# Designing Against an Arginine-Lined Site: A Minibinder Walkthrough

The most distinctive feature of this site is an arginine on an exposed loop. It is long and positively charged, and in the starting model several binder residues crowd around it. The target is a bacterial pyridoxamine 5'-phosphate oxidase family protein, and the binder is a 67-residue minibinder built from three helices.

Target: MTPKFTPMSLIWMPCCLRRISGLQPGCRPDPITGLSVPTSLLPNNRRTISMARDYLNQPPNALRRDDRGVEDEAWMVNFLQNAAVGTLALSHDGQPFVNTNLFVYDADAHCIYTHTARVGRTRSVVEANPKACFSVMEMGRMLPAPEALEFSVEYAGVTCFGEVSIVEDGQAATDALQRLLDKYAPHLHPGDDYRPPVPQELVRTSVFRLDITSWSGKKKEVAADFPGAFWYSEQPVLASAAAQPTED

Starting binder: MSEREKDREELKQYFLEGFREIGGSDRKIEAAQLIFKLFNFGMELDDEEKRDRQRAFQEALEEYRRS

The predicted pose of the binder on its target:
């Protein structure tokens, strides 16, 4: 049973408390609007002589804020390997559909595996339109400021674009499911603690593979001593008059 | 037999094969239940499907213990 308002901090506290990889002490705070940011940090696209960029003619992984981009692919690999939950974004006839789920990133194949029931909208949409996006994000601290427009947040995330397919080969599907189990239950040994996945899983399970053709990472991080920074899960005055989350 | 009943029997046999391959100490049953829950998370089962899977698991465990 999943309540509508189950705070992520109550179910996913270990994941939310996991440090956001790539946060660096010494990063200067900057406002969300970028008004205090030097001109060299503003988007500088030679194709946009005016203030308007033509975003629809850029690749899907192009970032508006280049200064927030992460070019280190090792960082993106490590982020995806450690992140707990991601969202597969699909579309059919212009109607977007998302599925938020557990996943595993295969760095050697540069792909993402996830799974669902054998029957459902995710599989039906994938069969009709393989174009997909996969988004993973983790929030850091809230960053208050004297002006509301300058309130910000630390974050880290990776967005992947590519094509999703259904893994039909029994061995390939069981290998993907095994990678998933190894990520989420690394303390359990297949064949010893539990039965490894078998091809019969495909009777009840769809295994999806997103082949990543492009991706982008982005993050915002500030110094550890940024004035007034606080974790969203640690703001009991705003969350409830009756209870205050604690870090036990 | 109905399609639903056939499906539940096939699922029971799947779990039973697992107990026979890995064994059924209390520790291994606990691990199997954790793995079962992890798979169920991604499947978005409705209440009837959850009950069918839980029943199949329990019936397989009972049959394994009798053998």
């Amino acid at each position: 049973m999943t309540p509508k308002f189950t705070p992520m901090s109550l179910i996913w506290m270990p994941c939310c408390l996991r440090r956001i990889s790539g946060l660096q002490p010494g990063c200067r705070p900057d406002p969300i609007t970028g008004l205090s940011v030097p001109t060299s940090l503003l988007p500088n696209n030679r194709r946009t002589i005016s203030m308007a960029r033509d975003y629809l003619n850029q690749p899907p992984n192009a970032l508006r804020r280049d200064d927030r981009g992460v070019e280190d692919e090792a960082w993106m690999v490590n982020f995806l390997q450690n992140a707990a939950v991601g969202t597969l974004a699909l579309s059919h006839d212009g109607q977007p559909f998302v599925n938020t789920n557990l996943f595993v990133y295969d760095a050697d194949a540069h792909c993402i595996y996830t799974h669902t029931a054998r029957v459902g909208r995710t599989r039906s949409v994938v069969e009709a339109n393989p174009k997909a996006c996969f988004s993973v994000m983790e929030m850091g601290r809230m960053l208050p400021a004297p002006e509301a427009l300058e309130f910000s947040v630390e974050y880290a995330g990776v967005t992947c674009f590519g094509e999703v397919s259904i893994v039909e080969d029994g061995q390939a599907a069981t290998d993907a499911l095994q990678r998933l189990l190894d990520k989420y239950a690394p303390h359990l040994h297949p064949g010893d603690d539990y039965r490894p996945p078998v091809p019969q899983e495909l009777v009840r399970t769809s295994v999806f593979r997103l082949d990543i053709t492009s991706w982008s990472g982005k993050k915002k991080e500030v110094a550890a001593d940024f004035p007034g920074a606080f974790w969203y899960s640690e703001q009991p005055v705003l969350a409830s008059a009756a209870a205050q989350p604690t870090e036990d | 037999m109905s399609e639903r009943e056939k499906d539940r029997e096939e699922l029971k046999q799947y779990f039973l094969e697992g107990f026979r391959e890995i064994g059924g100490s209390d520790r291994k049953i606990e691990a199997a239940q954790l793995i079962f829950k992890l798979f169920n998370f991604g499947m978005e089962l409705d209440d009837e499907e959850k009950r069918d899977r839980q029943r199949a698991f329990q019936e397989a465990l009972e049959e394994y213990r009798r053998s």

That arginine is the target's R195. In the starting model, the binder's E17 and E21 both form salt bridges with it. A second arginine, R204, pairs with the binder's D7. Between these charged patches lies a greasy stretch of the target, including L177, L181 and Y184, which faces the binder's second helix.

Everything here, from the structures to the verdicts on binding, was computed; nothing was measured at the bench. Each round tested mutations on the incumbent, the best design so far.

## E44A

Let's talk about E44A. E44 sits in the loop after the binder's second helix, where its side chain hydrogen-bonded to the target's N99. The mutation was predicted to hurt binding, so the starting design stayed the incumbent. A44 could not be placed with confidence, but alanine's side chain cannot hydrogen-bond, which probably explains the loss.

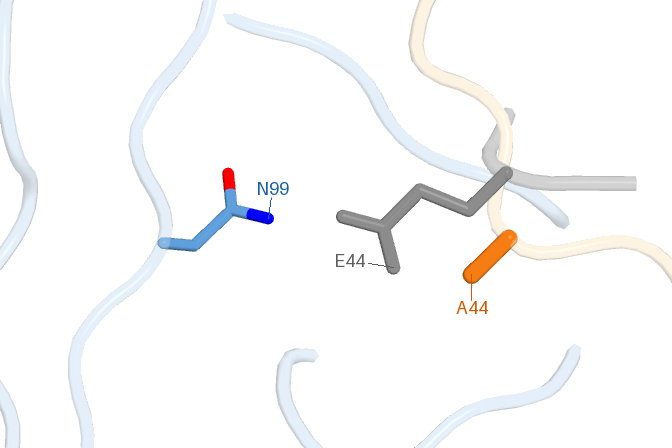
Close-up of E44A laid onto the earlier design's pose, near the target's N99 (old side chain gray, new one orange, target blue). The close-ups each come from a single predicted structure, whose polar contacts are dashed; the text counts only contacts that most of the models share.

## E21F/K28R

E21, on the first helix, packed against the target's R195 and formed a salt bridge with it. K28, at the start of the second helix, only grazed D192 and D193. There is reason to expect that E21F/K28R makes binding to the target weaker, and the incumbent stayed. Neither new side chain had a reliable position, so the contacts say little. Phenylalanine has no charge to offer an arginine, which may be part of the cost.

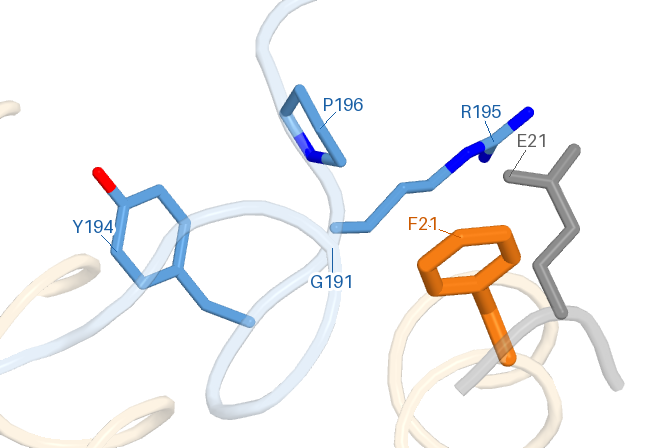
Close-up of E21F, with the target's G191, Y194, R195 and P196 drawn.

## A32S

A32 is on the second helix, at the edge of the interface, with only a light touch on the target's D193. The likely effect of A32S is that binding gets stronger, so the mutation was carried forward. S32 still made only light contact, now with Y194 as well as D193. A small polar side chain may suit this edge, though so slight a change in contacts hardly explains the gain.

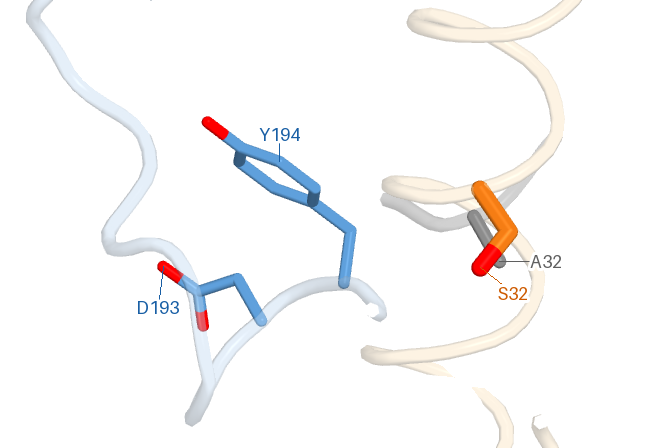
Close-up of A32S, with the target's D193 and Y194 drawn.

## E17L/E21L

Let's talk about E17L/E21L. Both glutamates sat on the first helix, and both formed salt bridges with the target's R195. Replacing the pair was predicted to hurt binding badly, and the incumbent kept its glutamates. The new leucines had no dependable pose. The likely reason is that two negative charges facing an arginine were swapped for two uncharged side chains, though the round cannot say which mattered more.

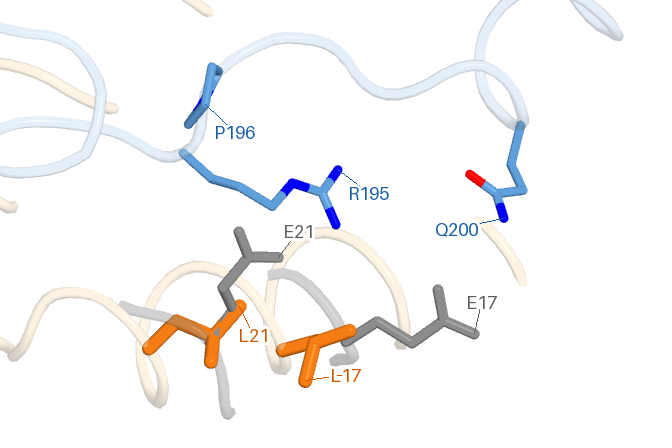
Close-up of E17L and E21L, with the target's R195, P196 and Q200 drawn.

## F39M/L61A

F39, on the second helix, packed against the target's H115, L177 and L181, while its backbone hydrogen-bonded to H115. L61, on the third helix, had no steady contact with the target. There is reason to expect that F39M/L61A makes binding much stronger, and both mutations joined the incumbent. M39 kept the backbone bond and the packing on L177 and L181, and added E201. Y14 also gained packing on V198 and Q200, even as E17's salt bridge with R195 disappeared. Methionine's flexible, nonpolar side chain may fit this greasy patch better than a rigid ring, but the mutations were not tested separately.

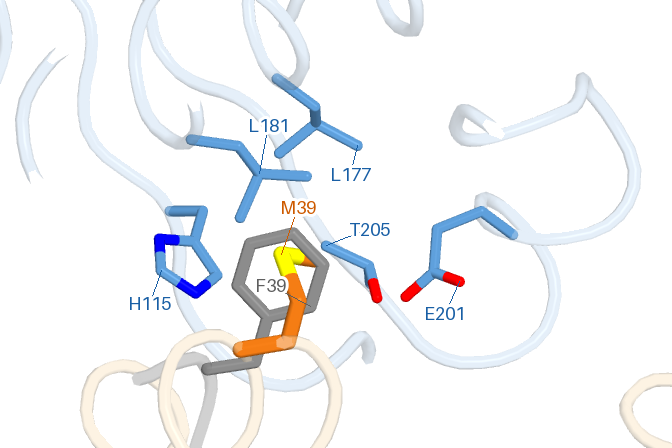
Close-up of F39M, with the target's H115, L177, L181, E201 and T205 drawn.

## Q33R/Q58D

Q33 is on the second helix and Q58 on the third, and neither had steady contact with the target. The likely effect of Q33R/Q58D is that binding gets stronger, so both were carried forward. Yet R33 and D58 made no steady contact either. The interface does not explain this gain, and the two mutations cannot be told apart.

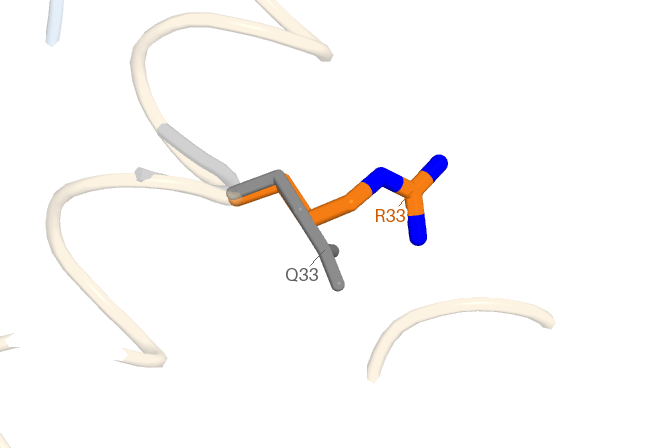
Close-up of Q33R, with no target residue near enough to be drawn.

## M39Q/R53Y

Let's talk about M39Q/R53Y. M39 packed on the target's L177, L181 and E201, with its backbone bonded to H115. R53, at the start of the third helix, lightly touched R204. The pair was predicted to hurt binding, and the incumbent kept M39 and R53. Q39 held on to the backbone bond and gained a hydrogen bond to E201, but it no longer packed on L177. A polar side chain is probably a poorer match for the leucines here, although R53Y may have contributed.

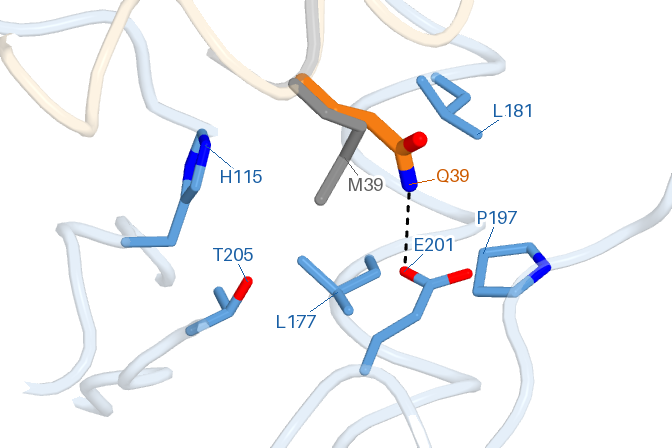
Close-up of M39Q, with the target's H115, L177, L181, P197, E201 and T205 drawn.

## K28R/F41L

By now K28 formed a salt bridge with the target's D192, and F41, in the loop after the second helix, packed on L102. There is reason to expect that K28R/F41L makes binding neither stronger nor weaker, so the incumbent was unchanged. R28 kept the salt bridge and added contacts with D192's backbone and D193, while L41 touched L102 only lightly. Arginine and lysine carry the same charge, which may be why little changed at position 28.

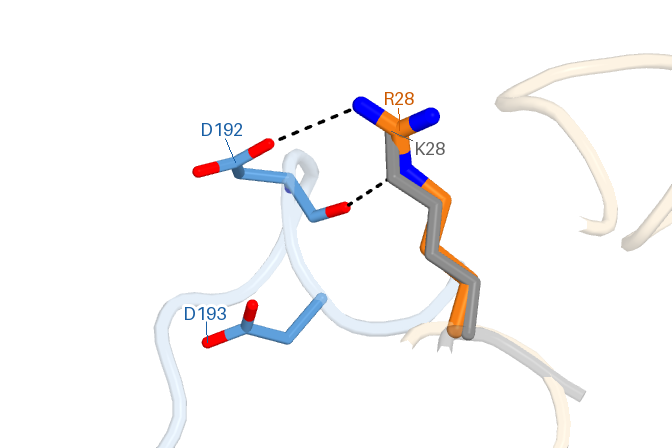
Close-up of K28R, with the target's D192 and D193 drawn.

## E21A/K28Q

Here E21 was still packed against and salt-bridged to the target's R195, and K28 was paired with D192. The likely effect of E21A/K28Q is that binding gets neither stronger nor weaker, and the incumbent stayed. A21 barely reached R195. Q28 gave up the salt bridge but hydrogen-bonded to D192's backbone and packed on D193. Those new contacts may have offset some of the loss, but the round cannot separate the two effects.

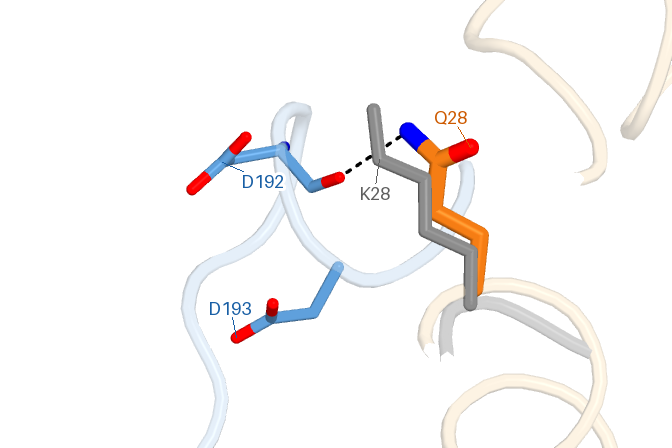
Close-up of K28Q, with the target's D192 and D193 drawn.

## E10W

Let's talk about E10W. E10, on the first helix, had only a light contact with the target's R204. The mutation was predicted to hurt binding, so E10 remained. W10 did pack on Q200 and R204, but D7 lost its backbone bond to R204, Y14 its packing on Q200, and M39 its packing on E201. The bulky ring probably disturbed its neighbors more than its own contacts could repay.

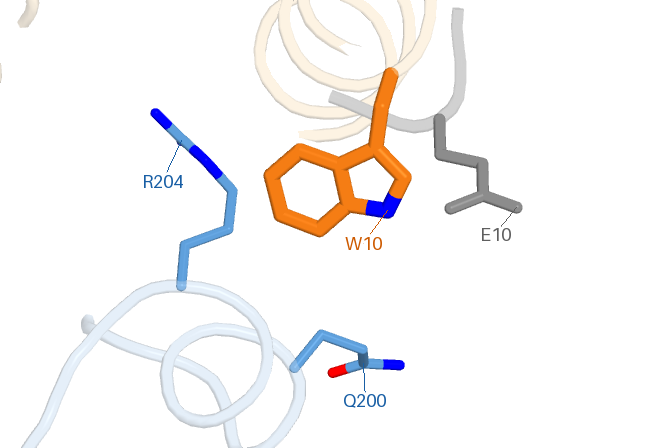
Close-up of E10W, with the target's Q200 and R204 drawn.

## E21N

E21 was tested alone this time, with its packing and salt bridge to the target's R195 at stake. There is reason to expect that E21N makes binding much weaker, and the incumbent held. N21 had no steady contact with the target. E17 picked up a salt bridge with R195, but evidently that was not enough. Asparagine is uncharged, which may matter, yet so is the alanine that broke even alongside K28Q, so charge alone does not settle it.

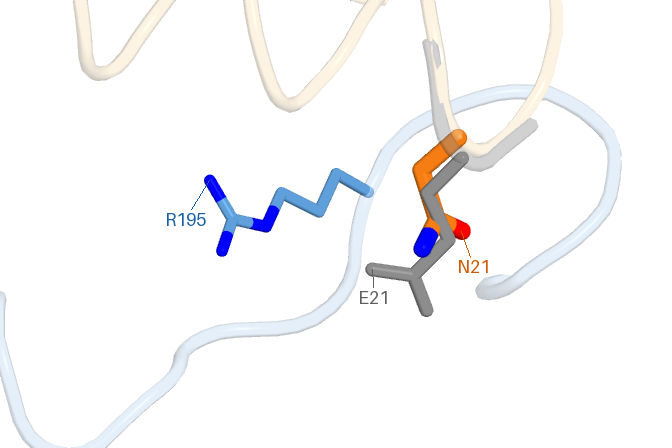
Close-up of E21N, with the target's R195 drawn.

## G18L/K28R

G18, on the first helix, lightly touched the target's R195, and K28 held its salt bridge with D192. The likely effect of G18L/K28R is that binding gets much weaker, so neither was kept. L18 packed on R195, and R28 kept its charge pairing. Meanwhile, E21 stopped packing on R195 and Y14 lost its contact with V198. Leucine is far larger than glycine, and that added bulk is the likelier culprit, though G18L was never tested alone.

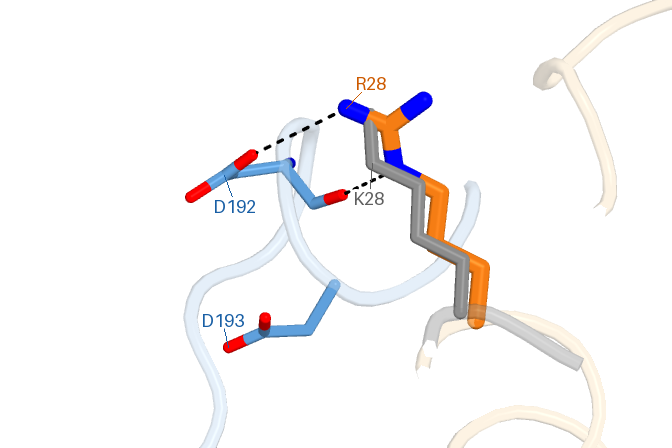
Close-up of K28R, with the target's D192 and D193 drawn.

## E17Y

Let's talk about E17Y. In the incumbent, E17 was only lightly in contact with the target's R195. Even so, the mutation was predicted to hurt binding badly, and E17 stayed. Y17 had no steady contact, Y14 lost its backbone bond to R195, and E21 no longer packed there. Removing a negative charge near an arginine is a plausible cause.

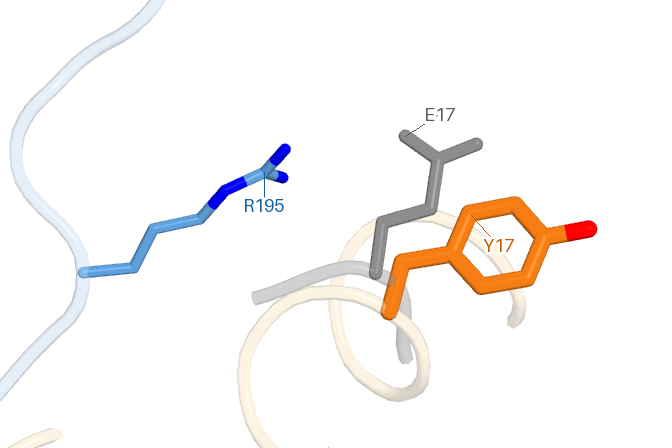
Close-up of E17Y, with the target's R195 drawn.

## L11Q/R27K

L11, on the first helix, packed on the target's R204, and R27, on the second, formed a salt bridge with D193. There is reason to expect that L11Q/R27K makes binding weaker, and the incumbent was kept. Q11 still packed on R204, but K27 had no steady contact despite keeping the positive charge. The lost salt bridge is a likely factor, though the round does not isolate it.

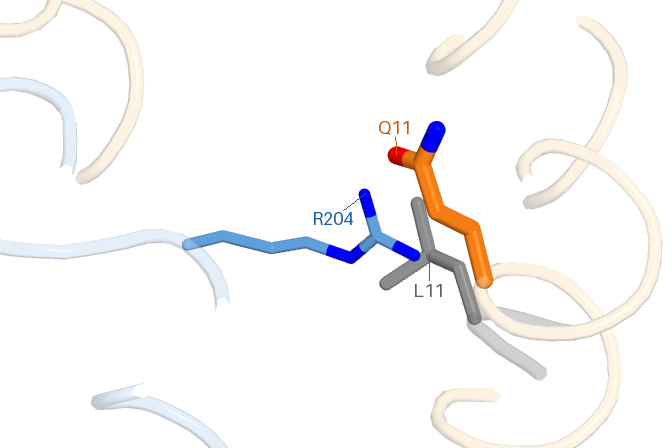
Close-up of L11Q, with the target's R204 drawn.

## D7N/E21L

D7, near the start of the first helix, used both its backbone and its charged side chain to hold the target's R204, while E21 did its usual work at R195. The likely effect of D7N/E21L is that binding gets much weaker, so both acids stayed. N7 still hydrogen-bonded to R204 but lost the salt bridge, and L21 barely touched R195. Both arginines lost a charged partner, probably at a cost, but the shares cannot be divided.

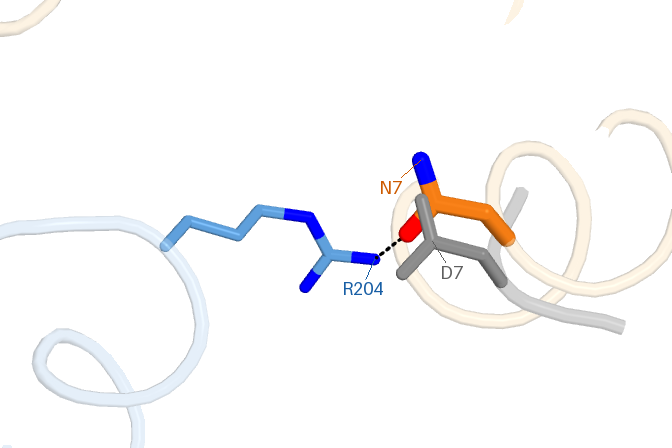
Close-up of D7N, with the target's R204 drawn.

## L11K/R53H

Let's talk about L11K/R53H. L11 packed on the target's R204, and R53 touched it lightly. The pair was predicted to hurt binding, and the incumbent stood. Neither new residue had steady contact, and D7 lost its backbone bond to R204. Placing a positive lysine near an arginine probably invites repulsion, though R53H may have played a part.

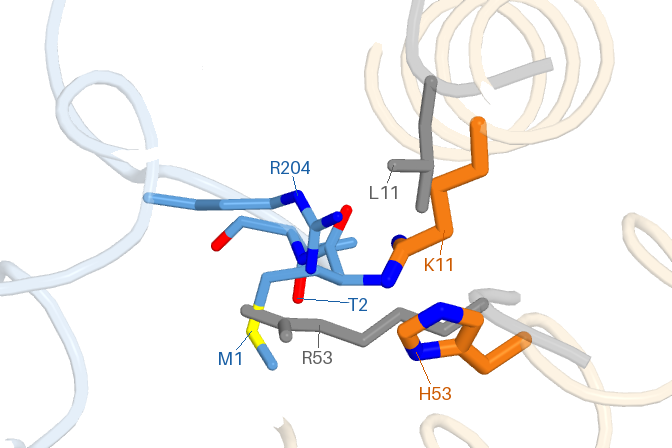
Close-up of L11K and R53H, with the target's M1, T2 and R204 drawn.

## The design that emerged

The best design carries A32S, F39M, L61A, Q33R and Q58D, and is predicted to bind far better than the starting one.

Final binder: MSEREKDREELKQYFLEGFREIGGSDRKIEASRLIFKLMNFGMELDDEEKRDRQRAFDEAAEEYRRS

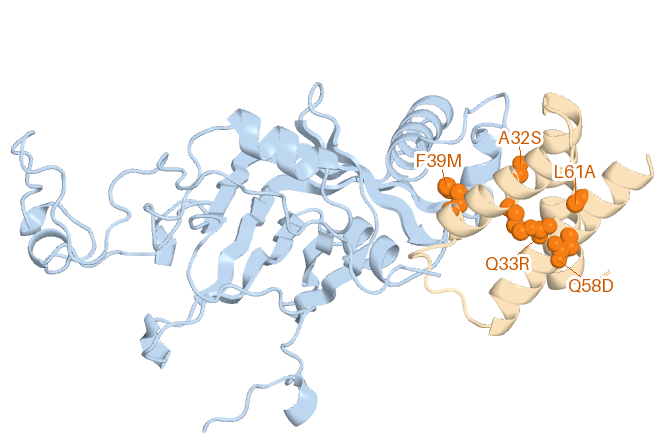
The whole final complex, with the target in pale blue, the binder in pale orange and the changed side chains as orange spheres.

## What this target wants from a binder

The predictions favor acidic side chains facing the target's two arginines. E17 is the clearest case, since both replacements were predicted to be much worse. At E21, most swaps were costly, but alanine paired with K28Q broke even, so the preference is strong rather than absolute. D7 fits the same pattern for R204, though it was only tested alongside E21L.

Facing L177 and L181, the predictions favor a nonpolar side chain at position 39, with methionine ahead of both phenylalanine and glutamine, each comparison blurred by a partner mutation. I35 and L38 pack on the same greasy area but were never varied. L11 also looks best left nonpolar, with the same caveat about partners.

Position 28, near D192, seems tolerant: lysine, arginine and glutamine all appeared in rounds that broke even. E44's hydrogen bond to N99 looked worth keeping when tested in the starting design.

What to avoid is bulk on the first helix, at position 10 and probably 18, and added positive charge near R204. The gains from A32S and Q33R/Q58D are a reminder that contacts do not explain every prediction.